Side-chain changes in a nanobody against a Nocardia DUF4351 protein

The target is a DUF4351 domain-containing protein from Nocardia, possibly a single domain of it.

Target sequence: MTAGTYEYKSEFARRYFNRGQAKGAAEGEAKALLKILRHRFDVPDTIADRVMECTDTQQLDAWTDRALDAETLDEVFGK

Starting nanobody, numbered sequentially along the chain: QVQLQESGGGLVQPGGSLRLSCAASGTISNIIYMGWYRQAPGKERELVASISSRGRTKYAESVEGRFTISRDNVKNTLYLQMNSLKPEDTAMYYCRDIVEDSWGQGTQVTVSS

This is the structural model for those sequences.
Amino acid sequence: MTAGTYEYKSEFARRYFNRGQAKGAAEGEAKALLKILRHRFDVPDTIADRVMECTDTQQLDAWTDRALDAETLDEVFGK
Amino acid sequence: QVQLQESGGGLVQPGGSLRLSCAASGTISNIIYMGWYRQAPGKERELVASISSRGRTKYAESVEGRFTISRDNVKNTLYLQMNSLKPEDTAMYYCRDIVEDSWGQGTQVTVSS
């Protein structure tokens, strides 16, 4: 489902969910993040698995924000 | 789902310039990552340039310094300024929403004397 009006981060999260779809929300958000990461970096399977296994949408939001600006893959997931 | 429509292609002489546009329509107003790709006859589709919603850009080595990608976030329009065009830039050019994996129909650029 696509919302008509979109604030960058909230529309991203809203695009992927509701309660019965909470797992689906995290899964959709993880897939989108992984597409960003693979566009920018060489993504090892271990990192891809870590992203896809994450169910915490706040964590996925933080990684997505960093994925847009980071210079290296490690910077996305580190401090 | 976002619909993408390219325009601005055409025939141009070597050394010339073109500006491609990609209008995004539908229900989405924010596109996180967009790019221009091209496909010459008999070749695979390749990335030409991409730009994130934060303005981070990436260019194919063959076009860096000659092409400039930009976006107008208010209009959800993606641009590709193509300067110093060469015959090897001849291709069908496609706009892509990289995250949603949506493609436009393409616009032909032909660089020939």

All structures and effects described here are computational predictions for the interface, not measurements.

The I32V mutation in CDR1 is predicted to leave binding essentially unchanged. Isoleucine rests against the target's L68, and valine, one carbon smaller, touches both L68 and I36. The two branched hydrocarbons seem to serve equally well, and the starting design remains the baseline.

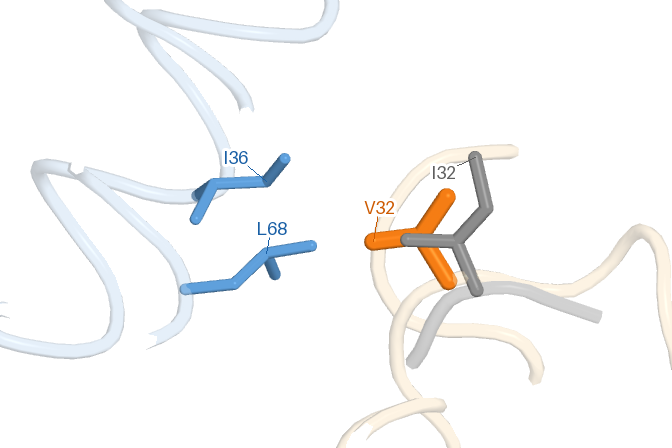
I32V beside target I36 and L68, with the old side chain gray, the new one orange and target residues blue. Dashes in these pictures mark polar contacts in a single prediction; only those that persist from model to model count as bonds in the text.

At the same position, I32Y is predicted to improve binding. Where isoleucine meets only the target's L68, tyrosine lies against I36, T64 and L68, probably covering more of this largely nonpolar helical surface. The binder's S52 also gains a hydrogen bond to the backbone of target L68, and its R56 a salt bridge to target D69. This mutant becomes the baseline.

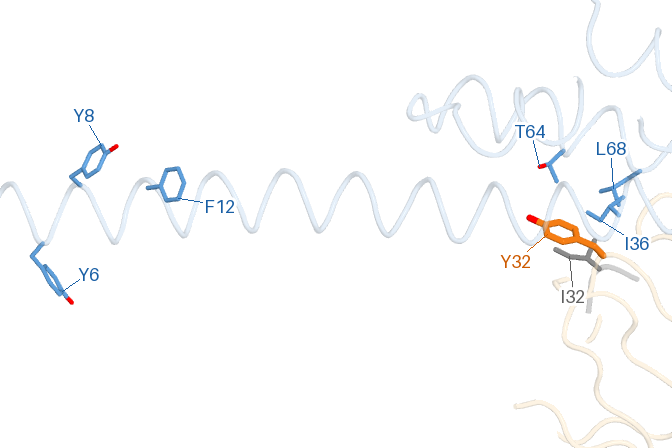
I32Y with target Y6, Y8, F12, I36, T64 and L68.

In CDR2, R56D is predicted to impair binding severely. Although it lies near the target's positive R40, the arginine forms salt bridges with D69 and E71 and a hydrogen bond to the D69 backbone. The mutant has no reliable modelled pose, plausibly because aspartate brings a negative charge toward two acidic residues.

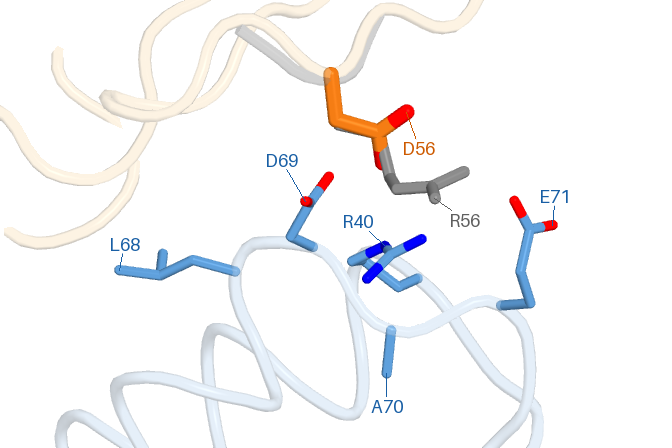
R56D, overlaid on the baseline pose, with target R40, D69 and E71.

For the nearby R54N, the prediction is a large loss of binding. The baseline arginine lies along the target's L68 and D69, whereas the mutant cannot be placed with confidence. Asparagine is shorter and neutral, so it may offer too little reach and no charge to complement this acidic region.

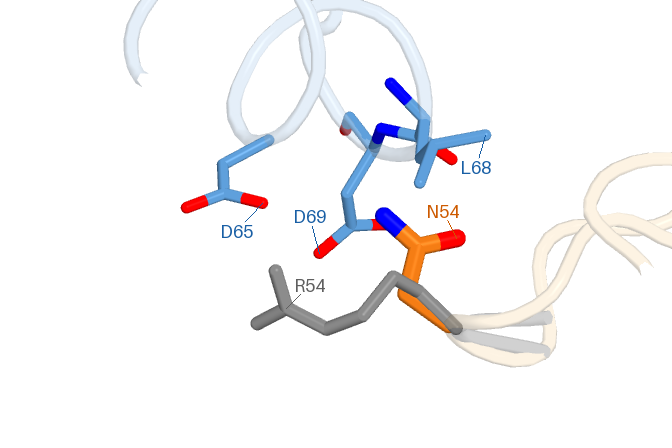
R54N, overlaid on the baseline pose, with target D65, L68 and D69.

The binder's Y32A mutation is predicted to impair binding greatly. It removes the ring that spans target I36, T64 and L68, and no dependable pose remains. Taken with isoleucine, valine and tyrosine, alanine suggests that this position needs more nonpolar bulk than a methyl group provides.

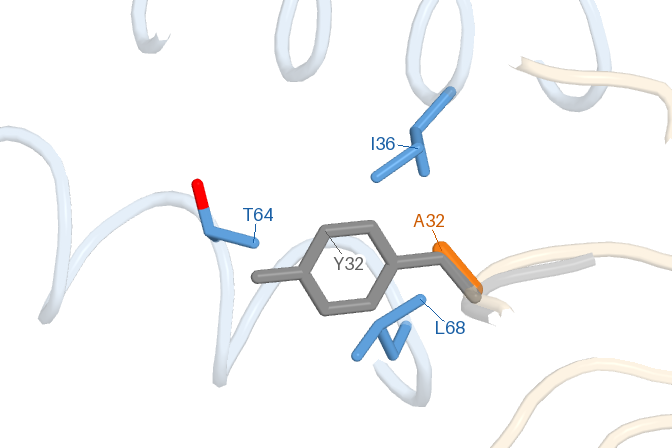
Y32A, overlaid on the baseline pose, with target I36, T64 and L68.

With R54Y, predicted binding is much impaired. Arginine fits against the target's L68 and D69, but the model finds no convincing arrangement with tyrosine. Size alone is apparently insufficient: a rigid, neutral ring has neither the flexibility nor the charge of arginine.

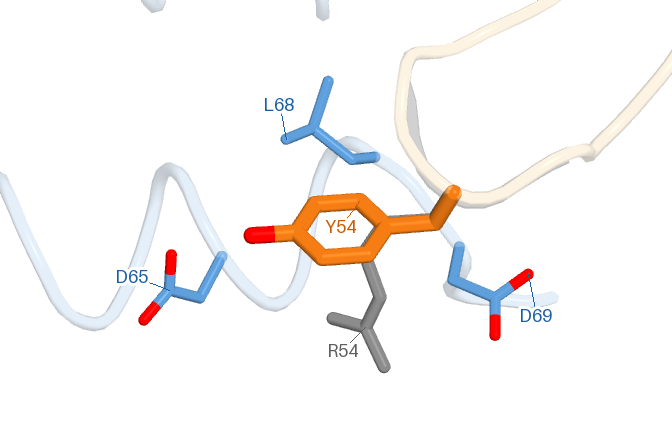
R54Y, overlaid on the baseline pose, with target D65, L68 and D69.

The CDR1 mutation Y33I is predicted to improve binding. Tyrosine touches the target's I36, H39, R40 and L68 and hydrogen-bonds to R40, while isoleucine keeps only I36 and H39. Meanwhile the binder's R54 gains a salt bridge to target D69, and its R56 loses the one to E71. The contacts do not readily explain the gain, though a compact side chain may let the surfaces settle together more easily. Y33I joins I32Y in the baseline.

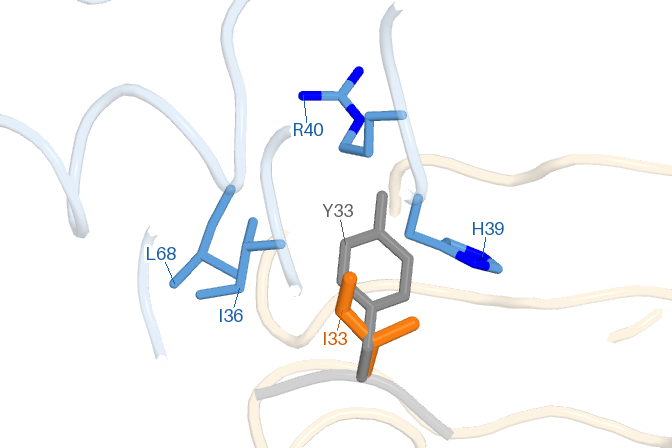
Y33I with target I36, H39, R40 and L68.

A large impairment of binding is predicted for S50G in CDR2. Serine sits against the target's H39 and hydrogen-bonds to it, and with glycine the pose becomes uncertain. Losing the hydroxyl is a likely cause, though added backbone flexibility could contribute.

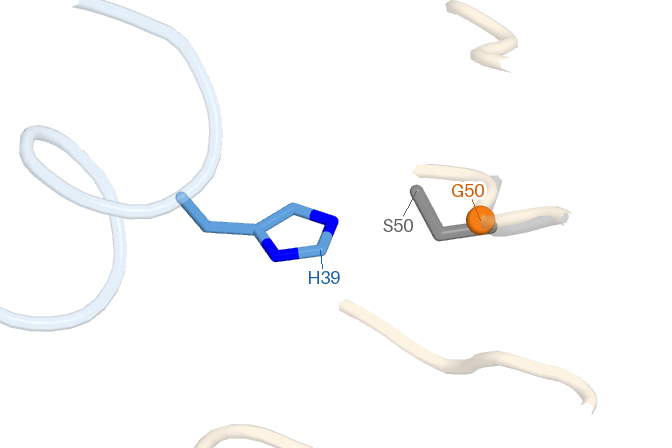
S50G, overlaid on the baseline pose, with target H39.

S50I is predicted to impair binding severely as well. Isoleucine cannot make serine's hydrogen bond to target H39 and may crowd the histidine, and no reliable pose emerges. Since neither a smaller residue nor a larger nonpolar one substitutes, the site appears to favor a small polar group.

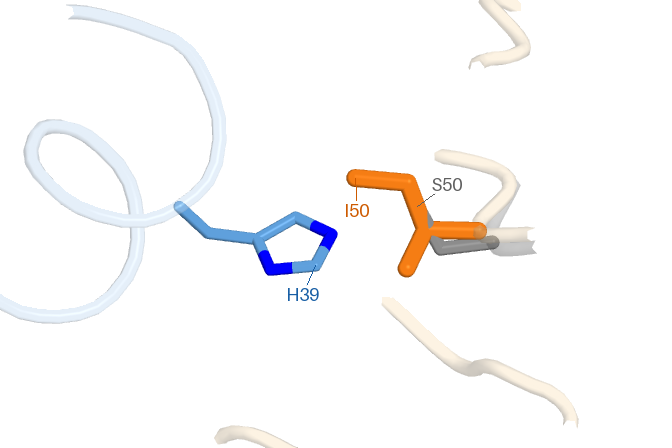
S50I, overlaid on the baseline pose, with target H39.

Two residues along, S52V brings a steep fall in predicted binding. Serine touches the target's L68 and hydrogen-bonds to its backbone, whereas the valine mutant has no well-supported pose. A branched hydrocarbon here would probably leave that backbone group without a partner.

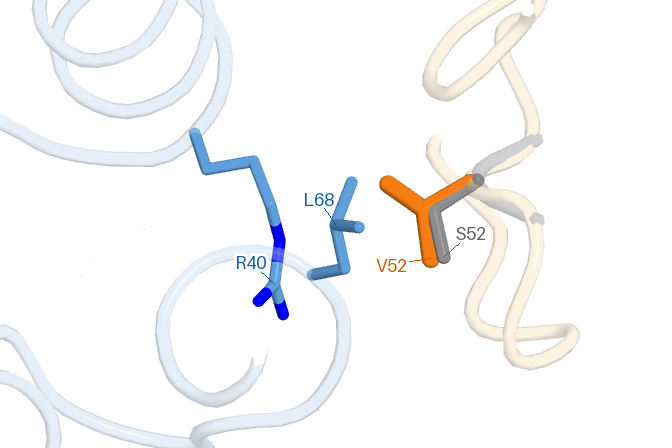
S52V, overlaid on the baseline pose, with target R40 and L68.

Binding is predicted to be greatly impaired by I33A. Isoleucine nestles against the target's I36 and H39, and trimming it to alanine leaves the complex without a trustworthy pose. If moving from tyrosine to isoleucine eases the fit, alanine presumably goes too far and leaves a gap.

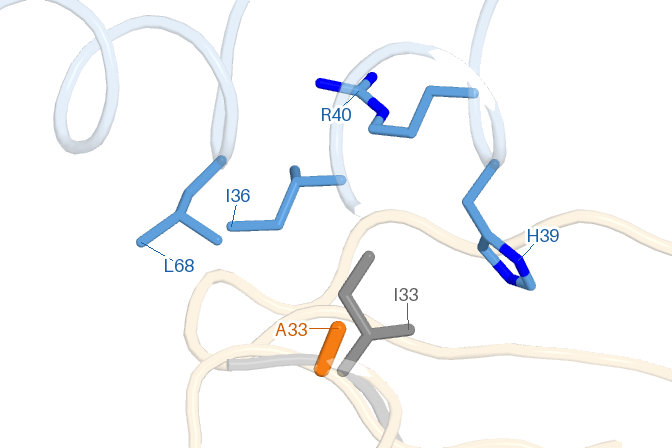
I33A with target I36, H39, R40 and L68.

R54V is predicted to impair binding by a wide margin. Valine still touches the target's L68 and D69, but arginine's salt bridge to D69 is gone. Nonpolar contact alone appears to be a poor substitute beside a carboxylate.

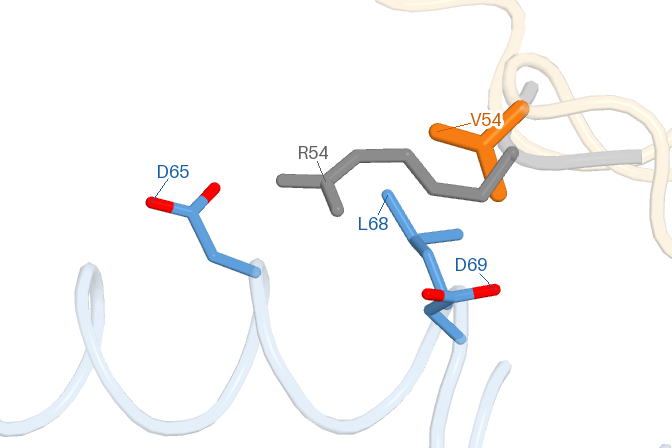
R54V with target D65, L68 and D69.

The prediction for R56Y is impaired binding. Tyrosine stays against the target's R40 but gives up arginine's salt bridge and backbone hydrogen bond to D69. The binder's framework residue L47 also loses contact with target H39. Relieving the like-charge pairing with R40 seems not to repay these losses.

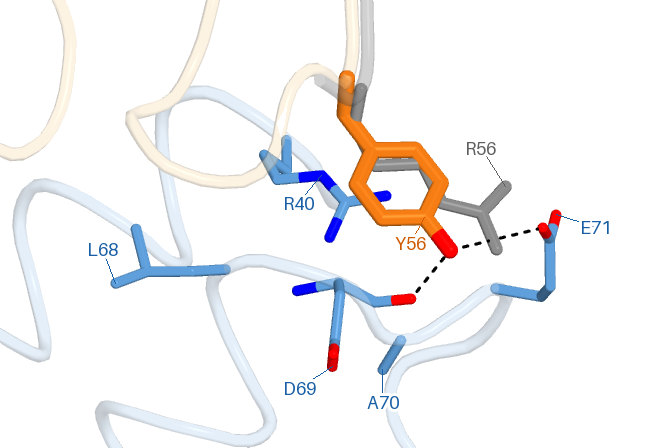
R56Y with target R40, D69 and E71.

R54T is also predicted to impair binding, though less than R54V. Threonine keeps contact with target L68 and D69 and replaces the salt bridge to D69 with a hydrogen bond. The binder's R56 regains its salt bridge to target E71, while its S52 loses the bond to the L68 backbone. Threonine resembles valine in shape, so its hydroxyl may recover part of what the charge supplies.

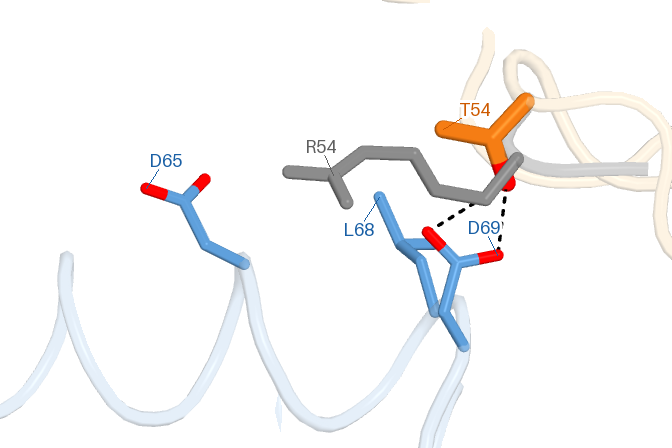
R54T with target D65, L68 and D69.

Removing a side chain with R56G is predicted to impair binding. Glycine only grazes the target's R40 and L68, and arginine's bonds to D69 disappear. The binder's R54 picks up a salt bridge to target D65, apparently too little to offset the vacated surface.

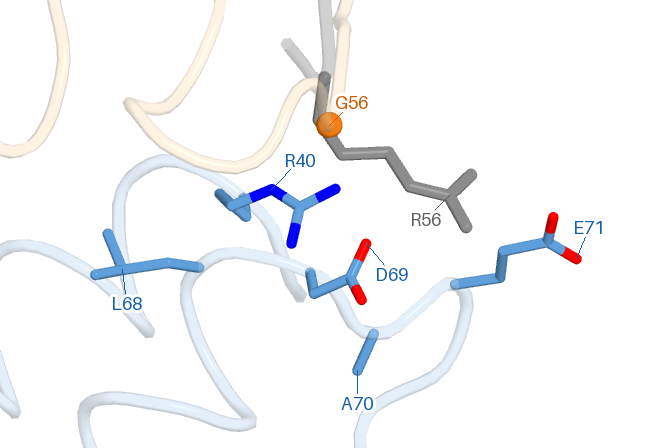
R56G with target R40, L68, D69 and E71.

In CDR1, I31L is predicted to improve binding. Neither isoleucine nor leucine touches the target consistently, so the contacts offer no explanation. Moving the side-chain branch away from the backbone might alter the loop that presents the binder's Y32 and I33, but this is conjecture. The baseline now carries I31L/I32Y/Y33I.

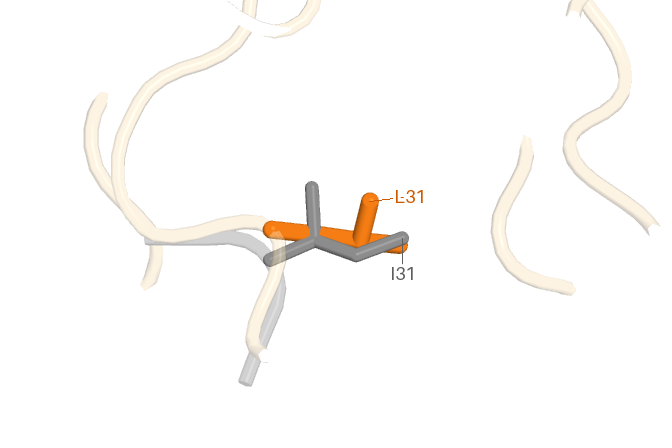
I31L, with no target residue close enough to be drawn.

R56W makes little difference to predicted binding. Tryptophan loses arginine's bonds to the target's D69 and instead lies against H39 and R40. Its broad ring system may compensate through packing, perhaps with a cation–π interaction with R40, more fully than tyrosine's smaller ring does. The baseline keeps arginine.

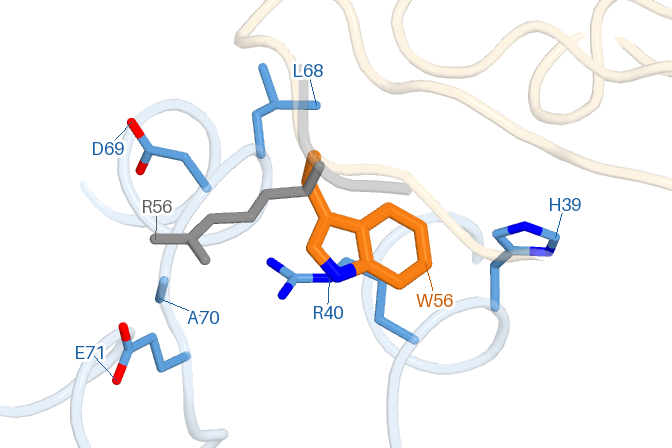
R56W with target H39, R40, D69 and E71.

The reversion I33Y is predicted to impair binding. Tyrosine adds the target's R40 and L68 to the I36 and H39 contacts of isoleucine, and the binder's V99 gains contact with target I36. The wider footprint does not explain the loss, but the preference for isoleucine holds with either residue at binder position 31.

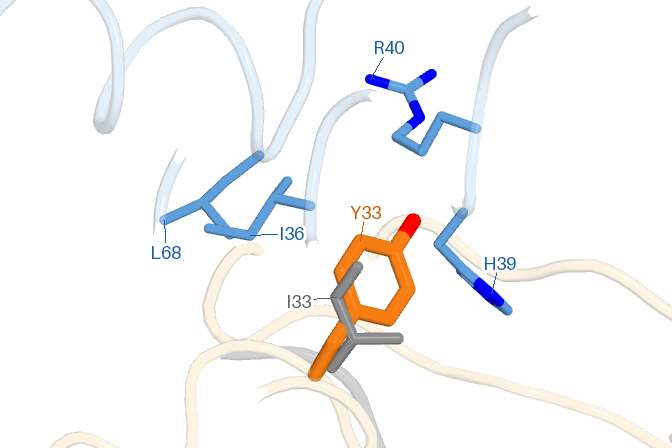
I33Y with target I36, H39, R40 and L68.

The best design is I31L/I32Y/Y33I, which has a confidently modelled interface and is predicted to bind far better than the starting nanobody.

Final sequence: QVQLQESGGGLVQPGGSLRLSCAASGTISNLYIMGWYRQAPGKERELVASISSRGRTKYAESVEGRFTISRDNVKNTLYLQMNSLKPEDTAMYYCRDIVEDSWGQGTQVTVSS

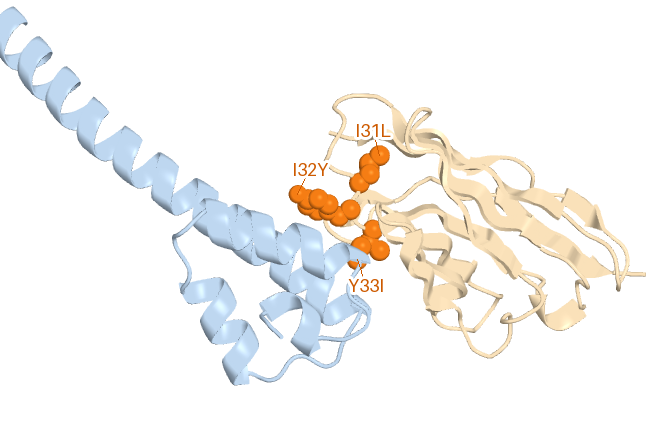
The final complex, with the target pale blue, the binder pale orange and side chains that differ from the start as orange spheres.

The predictions favor a binder that covers the target's nonpolar helical surface around I36 and L68 with well-sized side chains. Binder position 32 does best with tyrosine, spanning target I36, T64 and L68, while position 33 prefers isoleucine to tyrosine against I36 and H39. Alanine is to be avoided at both. Leucine is favored at binder position 31, with no steady contact of its own.

Around that patch, the predictions favor serines at binder positions 50 and 52, hydrogen-bonded to the target's H39 and L68 backbone, and disfavor branched hydrocarbons at either and glycine at 50. The binder's L47, K58 and I98 also surround target H39, and its V99 meets target A32 and K35, though the preferences of these positions are untested.

Toward the target's acidic D65 and D69, arginine at binder position 54 is favored over every neutral replacement tried. Position 56 accepts either arginine, paired with target D69, or tryptophan, laid against H39 and R40. Tyrosine and glycine there are predicted to impair binding, and aspartate most of all.